# Fitting a minibinder to a bacterial CoA pyrophosphatase

The surface this binder covers on a bacterial CoA pyrophosphatase is largely hydrophobic, with aromatic rings and prolines bordered by charged side chains. The binder is a helical protein of 92 residues.

Target sequence: MHTFFEIIDRFKRLAGSNLSGFDSHIKMAPTFRGVSFRNFAPSGEYKKSSVLILLSQQNNDVQILFTLRSEKVNSHKGQISFPGGRMEEGETAVMTALRETHEETGIEPSLVNVVCELSPLFVPPSKSLITPIVAYVDSPPNIVINPDEVEDYFWVSVETLLDVDLLKHEESKFEDKLVTIPFWDVHPKAKLWGATSMILREFLDIYELINPDES

Starting binder: RRRRRRRRAFIRRFRRLADEVLAIAASDDFDAEEDEELYNYFAATLIFGYSGDGGVPLTEEEIRELMSIFFRADDAFQARVAEYEAEQARRR

In silico complex, binder last:
Amino acid sequence: MHTFFEIIDRFKRLAGSNLSGFDSHIKMAPTFRGVSFRNFAPSGEYKKSSVLILLSQQNNDVQILFTLRSEKVNSHKGQISFPGGRMEEGETAVMTALRETHEETGIEPSLVNVVCELSPLFVPPSKSLITPIVAYVDSPPNIVINPDEVEDYFWVSVETLLDVDLLKHEESKFEDKLVTIPFWDVHPKAKLWGATSMILREFLDIYELINPDES
Amino acid sequence: RRRRRRRRAFIRRFRRLADEVLAIAASDDFDAEEDEELYNYFAATLIFGYSGDGGVPLTEEEIRELMSIFFRADDAFQARVAEYEAEQARRR
């Protein structure tokens, strides 16, 4: 077992040497015949966004912060997502992630210790390029949500997310075709799936490499 | 209601994209390598669209509609790719 700071240090080294990107992201895509999701590189005009994968250790349990988006926002409403949003002119991905997290949750940027970036994820339908930022806080922060942006917030244990029996699959048949959609059931109002789950999958794939008795 | 209009607009846009894929599959000028980019965008739009990553989360019934639209165009495209590949193999 590693201390929290040993976990953070190992995570940063593993992420810095080899990001899996698409190979992780595709694990959370729907499975159906004939679909080959390729890493679609952005072209033309696209929008930049950043999200914060915020870690906190609570009772020897590493947890990740998620939000449930408000119905009042224009996009991703009613979805589970990381704190984050659109990059403003002149910002870095880190600056965006910290600013949006503060606006949504009240967490002060000065409390957040940035660790690294993960692979960007391009979302073709919205022409959005999302840069995930991994960070941690030294102790559980005081959260005051902005109800115009966020309906709810919650922490999820990384061990829960790593438990293969707790990764759910929704199956549907259309004539002779089987469609399987992976998700986590971690909030009563929404599934954790889609782009957020793809970003989370890369995080988890790196995290699993930290503990030598897990791989 | 505003959510419903946005969901219906997304489905209409996806249907138009499926029509483009169908048209490519029916084209005399079909080229699996060049036309693969349109198909990949079509597939990505499905992959990110059902969960609302395109901006609007869909209802279960709307997801079924989206899948129906997808598979109709996908069946035609895959059949055309198979025909194209068989033609290329005969030319060697």
């Amino acid at each position: 077992m590693h201390t929290f700071f040993e976990i953070i240090d190992r995570f940063k080294r593993l992420a810095g040497s080899n990001l899996s990107g698409f190979d992780s992201h595709i694990k959370m895509a729907p499975t159906f015949r004939g679909v080959s999701f390729r890493n679609f590189a952005p072209s033309g005009e696209y929008k930049k966004s950043s999200v914060l994968i915020l870690l906190s250790q609570q009772n020897n349990d590493v947890q990740i912060l998620f939000t449930l988006r408000s119905e009042k926002v224009n996009s991703h409403k009613g979805q589970i997502s990381f704190p984050g949003g659109r990059m403003e002119e002149g910002e870095t991905a880190v600056m965006t992630a910290l600013r949006e997290t503060h606006e949504e949750t009240g967490i002060e940027p000065s409390l957040v210790n940035v660790v690294c970036e993960l692979s960007p994820l391009f979302v073709p339908p919205s022409k959005s390029l999302i840069t995930p930022i991994v960070a941690y806080v030294d102790s559980p922060p005081n959260i005051v949500i902005n109800p115009d942006e966020v309906e709810d917030y919650f922490w999820v244990s990384v061990e829960t997310l790593l438990d293969v029996d707790l990764l759910k699959h929704e199956e549907s048949k259309f004539e002779d075709k089987l469609v399987t959609i992976p998700f986590w059931d971690v909030h009563p109002k929404a599934k954790l799936w889609g782009a957020t789950s793809m970003i989370l999958r890369e995080f988890l794939d790196i995290y699993e490499l930290i503990n030598p008795d897990e791989s | 209601r505003r959510r419903r209009r946005r969901r219906r607009a997304f489905i209409r846009r996806f249907r138009r994209l499926a029509d483009e894929v169908l048209a490519i599959a029916a084209s005399d000028d079909f080229d699996a390598e060049e036309d693969e980019e349109l198909y990949n965008y079509f597939a990505a739009t499905l992959i990110f669209g059902y969960s609302g990553d395109g901006g609007v989360p869909l209802t279960e019934e709307e997801i079924r509609e989206l899948m129906s639209i997808f598979f109709r165009a996908d069946d035609a495209f895959q059949a055309r790719v198979a025909e194209y590949e068989a033609e290329q193999a005969r030319r060697r």

All structures and binding outcomes here are computed, and none has been measured. Each trial makes substitutions in the baseline, the best design so far.

## Trial 1: Positions 45, 47 and 74

The binder takes T to S at position 45, I to Q at 47 and D to E at 74. I47 rests against target A29, P30 and F37, while the other two only graze the target. The thing to know about this trio is that it greatly weakens the predicted interaction. No reliable pose emerges. A polar amide in a hydrophobic patch is a plausible cause, though untested alone.

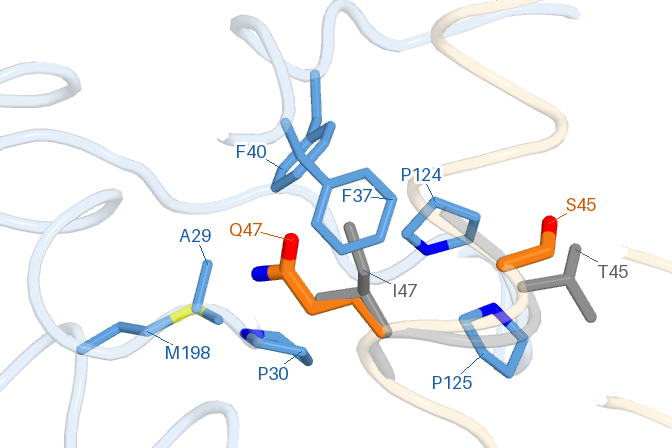
I47Q and T45S near target A29, P30, F37 and P125, with old side chains gray, new ones orange and target residues blue. Only one of the repeated predictions is pictured each time, with dashes for its possible hydrogen bonds; the text goes by what most predictions agree on, which may be fewer bonds.

## Trial 2: Positions 3, 48 and 70

Next come R to K at position 3, F to V at 48 and F to I at 70. R3 lies against target K77, F48 nestles among L121, V123, P124, P125, A195 and M198, and F70 meets F32 and V35. Put simply, the binder is predicted to stick far less tightly. Its placement becomes uncertain, perhaps because valine cannot fill the space F48 leaves.

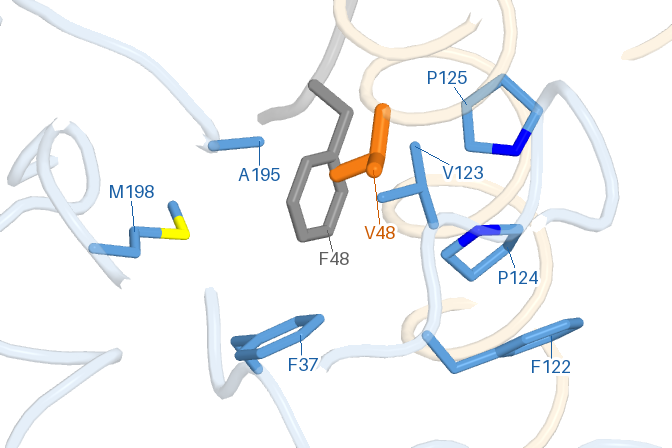
F48V laid onto the earlier pose, near target V123, P124, A195 and M198.

## Trial 3: Position 37

Consider E to M at position 37, where the binder has no lasting target contact. It tends to leave predicted binding alone. Methionine finds no partner either, and the baseline stays.

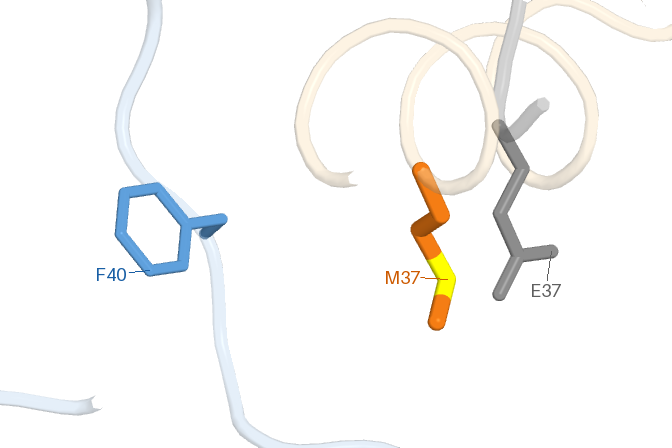
E37M near target F40.

## Trial 4: Position 47

I to V at position 47 trims the side chain touching target A29, P30 and F37. Compared with the baseline, this binder shows a gain in predicted affinity and replaces it. Valine keeps A29 and F37, while binder D74 gains a salt bridge to target R33 and binder E36 loses one to R38. A smaller, still hydrophobic residue may let the helix settle better.

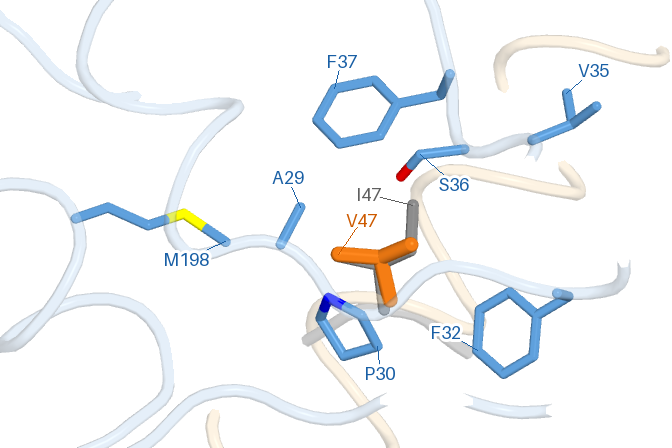
I47V near target A29, P30 and F37.

## Trial 5: Position 45

T to S at position 45 returns alone, at a residue brushing target P124 and P125. The substitution is neutral for predicted affinity and is not kept. Serine brushes the same prolines, which suggests that trial 1's loss came from its other substitutions.

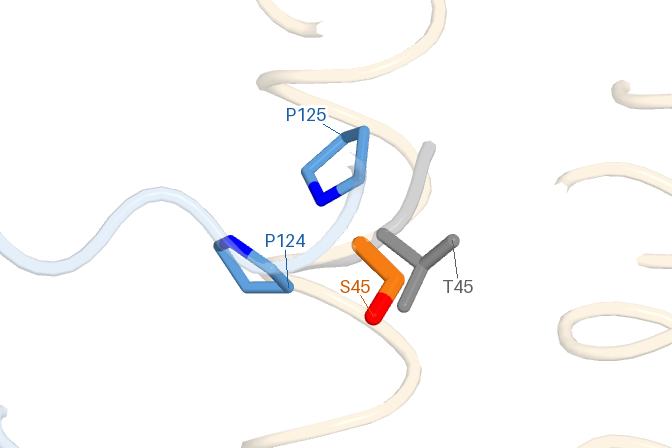
T45S beside target P124 and P125.

## Trial 6: Positions 6, 10 and 55

This trial combines R to A at position 6, F to W at 10 and G to H at 55. R6 has no steady partner, F10 leans on target P125, and G55 skims target N74 and S75. Carrying these, the binder forms a much weaker modelled interaction. None of the new residues holds a contact, and binder D53 loses its hydrogen bond to the target's A195 backbone. The added bulk may fit poorly.

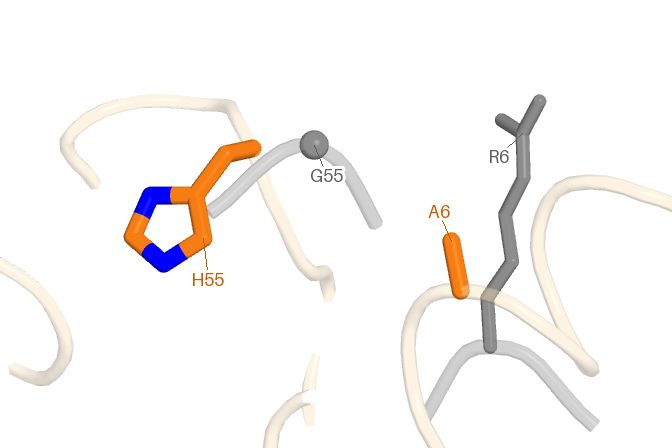
G55H and R6A, with the old binder laid onto the new pose and no target residue close enough to draw.

## Trial 7: Positions 6, 37 and 70

Here we have R to L at position 6, E to K at 37 and F to Y at 70. Only F70 has a steady partner, target F32. The thing to know is that the predicted interaction weakens. Tyrosine retains F32, but binder N40 loses its hydrogen bond to the target's R38 backbone. Lysine might also be unwelcome near that arginine.

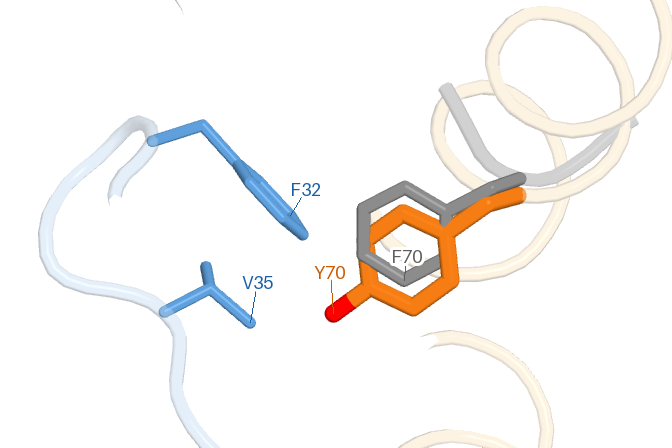
F70Y near target F32 and V35.

## Trial 8: Positions 13, 37 and 51

The substitutions are R to K at position 13, E to K at 37 and S to A at 51. R13 grazes target P125, E37 is unengaged, and S51 sits against target W193. Put simply, the binder is expected to hold far less tightly. Neither lysine makes steady contact, and alanine only skims target Q79, W193 and G194. The looser fit at 51 may contribute.

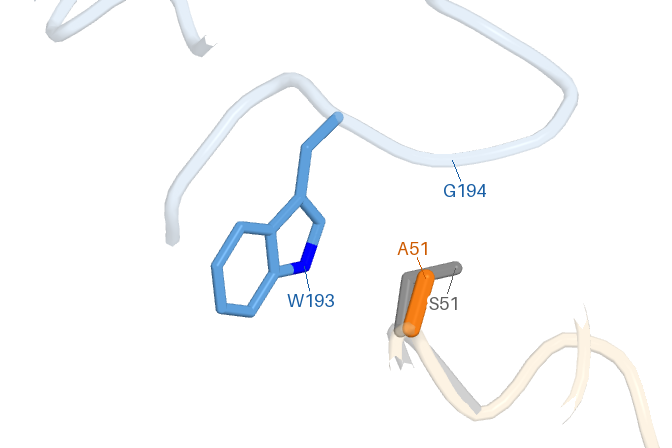
S51A near target W193 and G194.

## Trial 9: Positions 2, 13 and 68

Consider R to T at position 2, R to V at 13 and S to V at 68. R2 is unengaged, R13 grazes target P125, and S68 touches target F174. Together they tend to worsen predicted binding. Position 13 loses its contact, and V68 gives up F174 for a glancing touch on target E175. Either loss could matter.

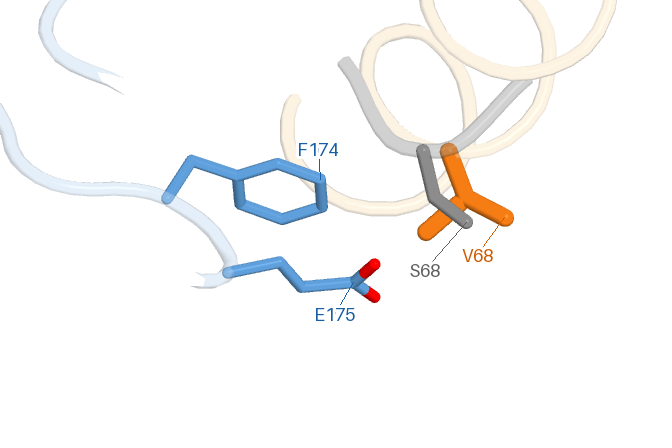
S68V near target F174 and E175.

## Trial 10: Position 51

S to T at position 51 adds a methyl group beside target W193. Against the baseline, the binder gains predicted affinity, so T51 is carried forward. Threonine contacts both W193 and G194, and binder V47 now reaches target P30. The methyl probably fills a small gap while preserving the hydroxyl.

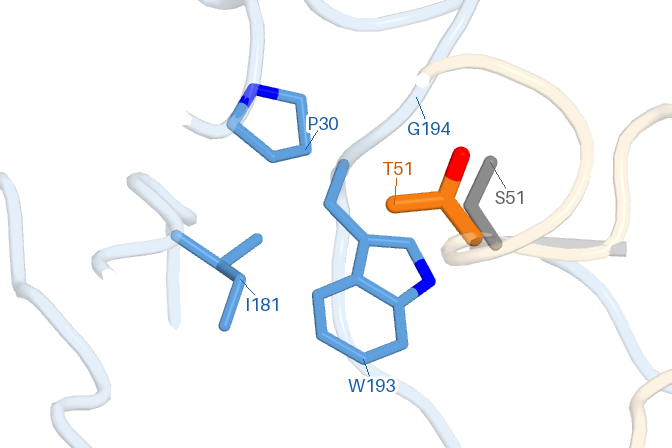
S51T near target P30, W193 and G194.

## Trial 11: Positions 45, 67 and 86

T to S at position 45 joins M to L at 67 and A to R at 86. T45 brushes target P124 and P125, M67 touches F32 and F174, and A86 has no partner. The substitutions enhance predicted affinity, and all are kept. Their contacts are unchanged and do not explain the gain, although the less flexible leucine might suit the two rings.

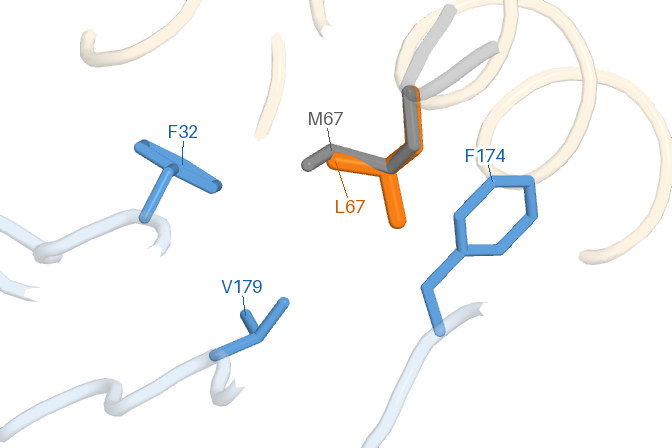
M67L near target F32, F174 and V179.

## Trial 12: Positions 3, 51 and 71

Now come R to Y at position 3, T to V at 51 and F to Y at 71. R3 is unengaged. T51 touches target W193 and G194 and forms a backbone hydrogen bond with Q79, while F71 meets target F32, R33, F174 and K177. Carrying these, the binder forms a far weaker predicted interaction. The pose shifts: the Q79 bond disappears, Y71 leaves both phenylalanines, and binder F48 loses target V123 and A195. Tyrosine's new hydrogen bond to the R33 backbone may favor a poorer placement.

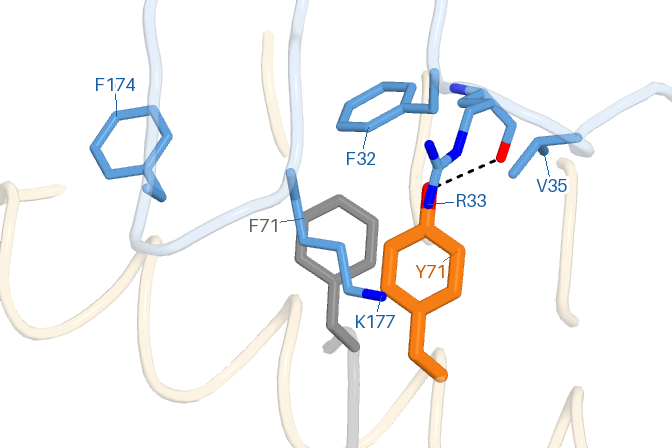
F71Y near target F32, R33, F174 and K177.

## Trial 13: Position 50

Y to R at position 50 replaces a ring lying against target F32, V179 and I181. The thing to know about this substitution is that it sharply weakens the predicted interaction. Arginine gains a salt bridge to target E170 and a hydrogen bond to S172, but loses F32 and V179. Those polar bonds apparently cannot repay the lost hydrophobic packing.

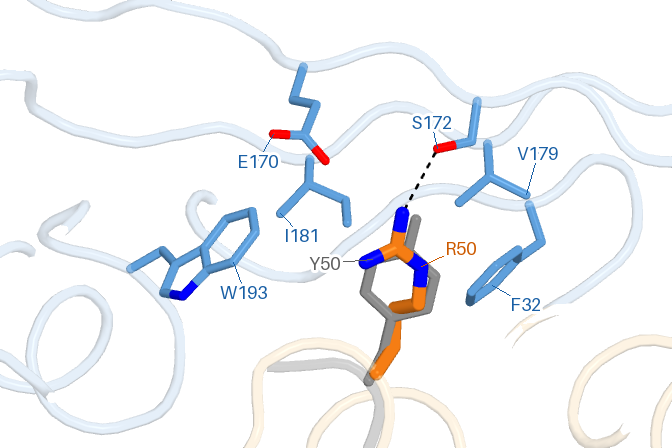
R50 in place of Y50, near target F32, E170, S172, V179 and I181.

## Trial 14: Position 40

N to A at position 40 removes an amide that hydrogen-bonds to the target's R38 backbone. Put simply, the binder is predicted to stick just as before, and the baseline stands. Alanine touches target F40 instead, and neighboring residues gain contacts that may compensate.

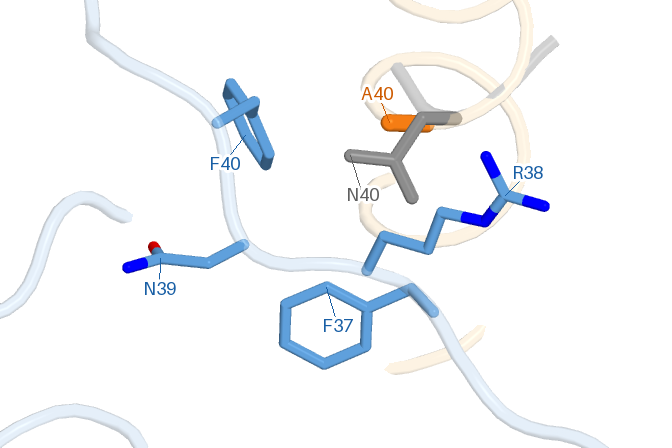
N40A near target R38 and F40.

## Trial 15: Positions 37, 54 and 64

Consider E to D at position 37, G to F at 54 and R to L at 64. E37 is unengaged, G54 skims target P125 and S126, and R64 touches target F174. The combination tends to improve predicted binding and becomes the baseline. D37 forms a salt bridge with target R38, F54 rests on P125, and L64 keeps F174. Each pairing makes chemical sense, but none is tested alone.

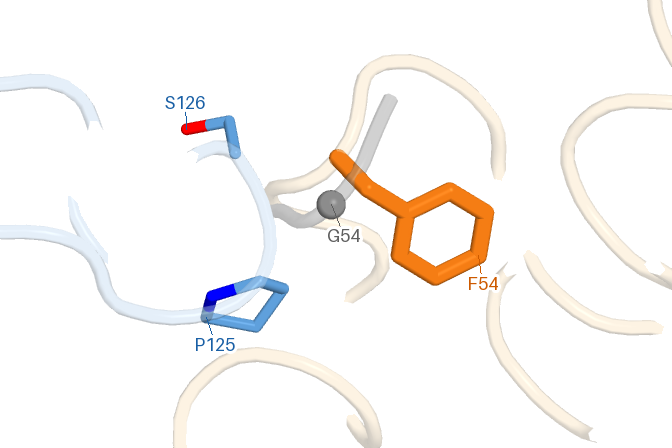
G54F near target P125 and S126.

## Trial 16: Position 3

R to D at position 3 reverses a charge that pairs with target E71 but sits near target R69. Compared with the baseline, predicted affinity is unchanged, and R3 stays. Aspartate pairs with target K77 instead, so this mixed-charge edge seems to accept either sign.

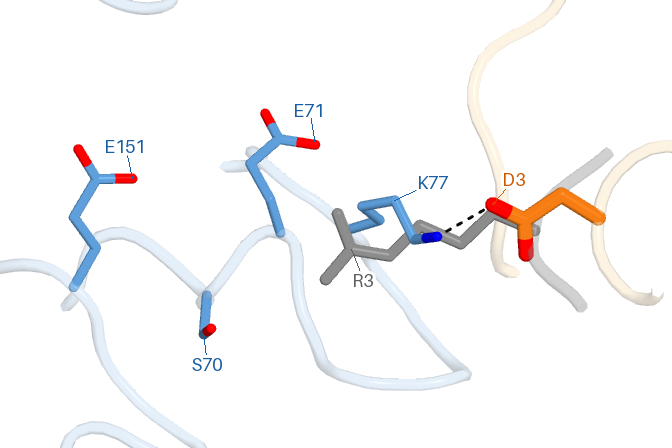
R3D near target E71 and K77.

## Trial 17: Positions 70, 74 and 84

The binder takes F to L at position 70, D to N at 74 and Y to W at 84. F70 grazes target F32, D74 forms a salt bridge with target R33, and Y84 is unengaged. The substitutions greatly reduce predicted affinity. No dependable pose remains, so the cause is unclear, though losing the charge and ring together could loosen this edge.

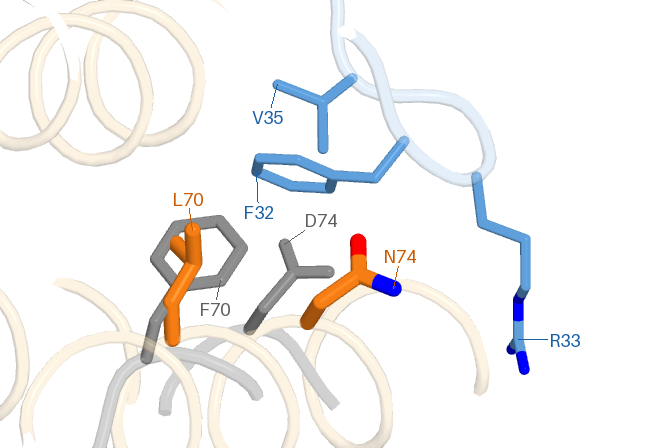
D74N and F70L near target F32, R33 and V35.

## Trial 18: Position 46

L to I at position 46 reshapes a side chain resting on target F32. Carrying it, the binder forms a modelled interaction that matches the baseline's, and L46 stays. Isoleucine also reaches F32, suggesting that either shape serves.

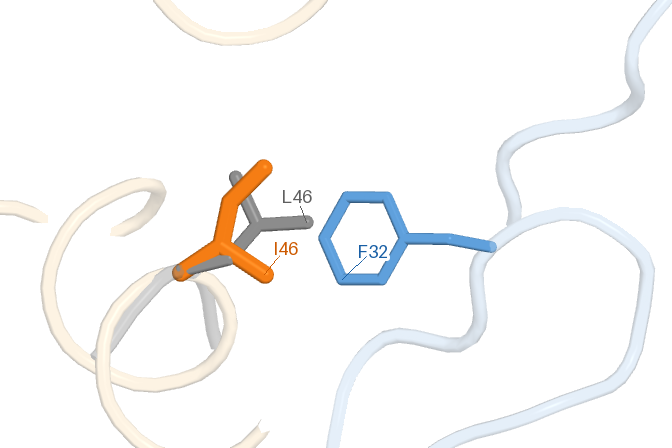
L46I beside target F32.

## What this target wants

The best design comes from trial 15 and is predicted to bind far better than the start, with a confidently modelled interface. It carries E37D, T45S, I47V, S51T, G54F, R64L, M67L and A86R.

Final binder: RRRRRRRRAFIRRFRRLADEVLAIAASDDFDAEEDEDLYNYFAASLVFGYTGDFGVPLTEEEILELLSIFFRADDAFQARVAEYEREQARRR

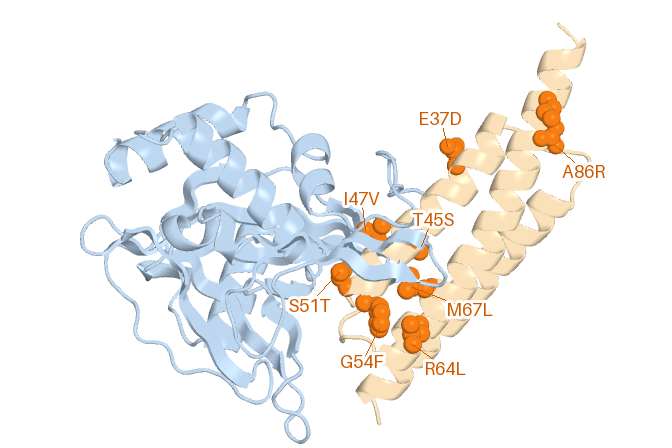
The final complex, with the target pale blue, the binder pale orange and side chains that differ from the start as orange spheres.

The predictions favor a closely fitted hydrophobic center on the binder's second helix: valine at 47 against target A29 and F37, phenylalanine at 48 among V123, P124 and M198, tyrosine at 50 over V179 and I181, and threonine at 51 beside W193. The support from single substitutions is at 47, 50 and 51.

Around that center, the favored design sets binder F10 and F54 against target P125, and binder L64, L67 and F71 against target F174. Aspartates at 37, 74 and 75 pair with target R38 and R33. Binder positions 3, 40, 45 and 46 each tolerate the alternative tested alone.

The predictions most clearly argue against trading the ring at 50 for arginine, even with new polar bonds. A polar residue at 47, a small one at 48, and replacements at 70, 71 or 74 also look risky, though each was tried only alongside other substitutions.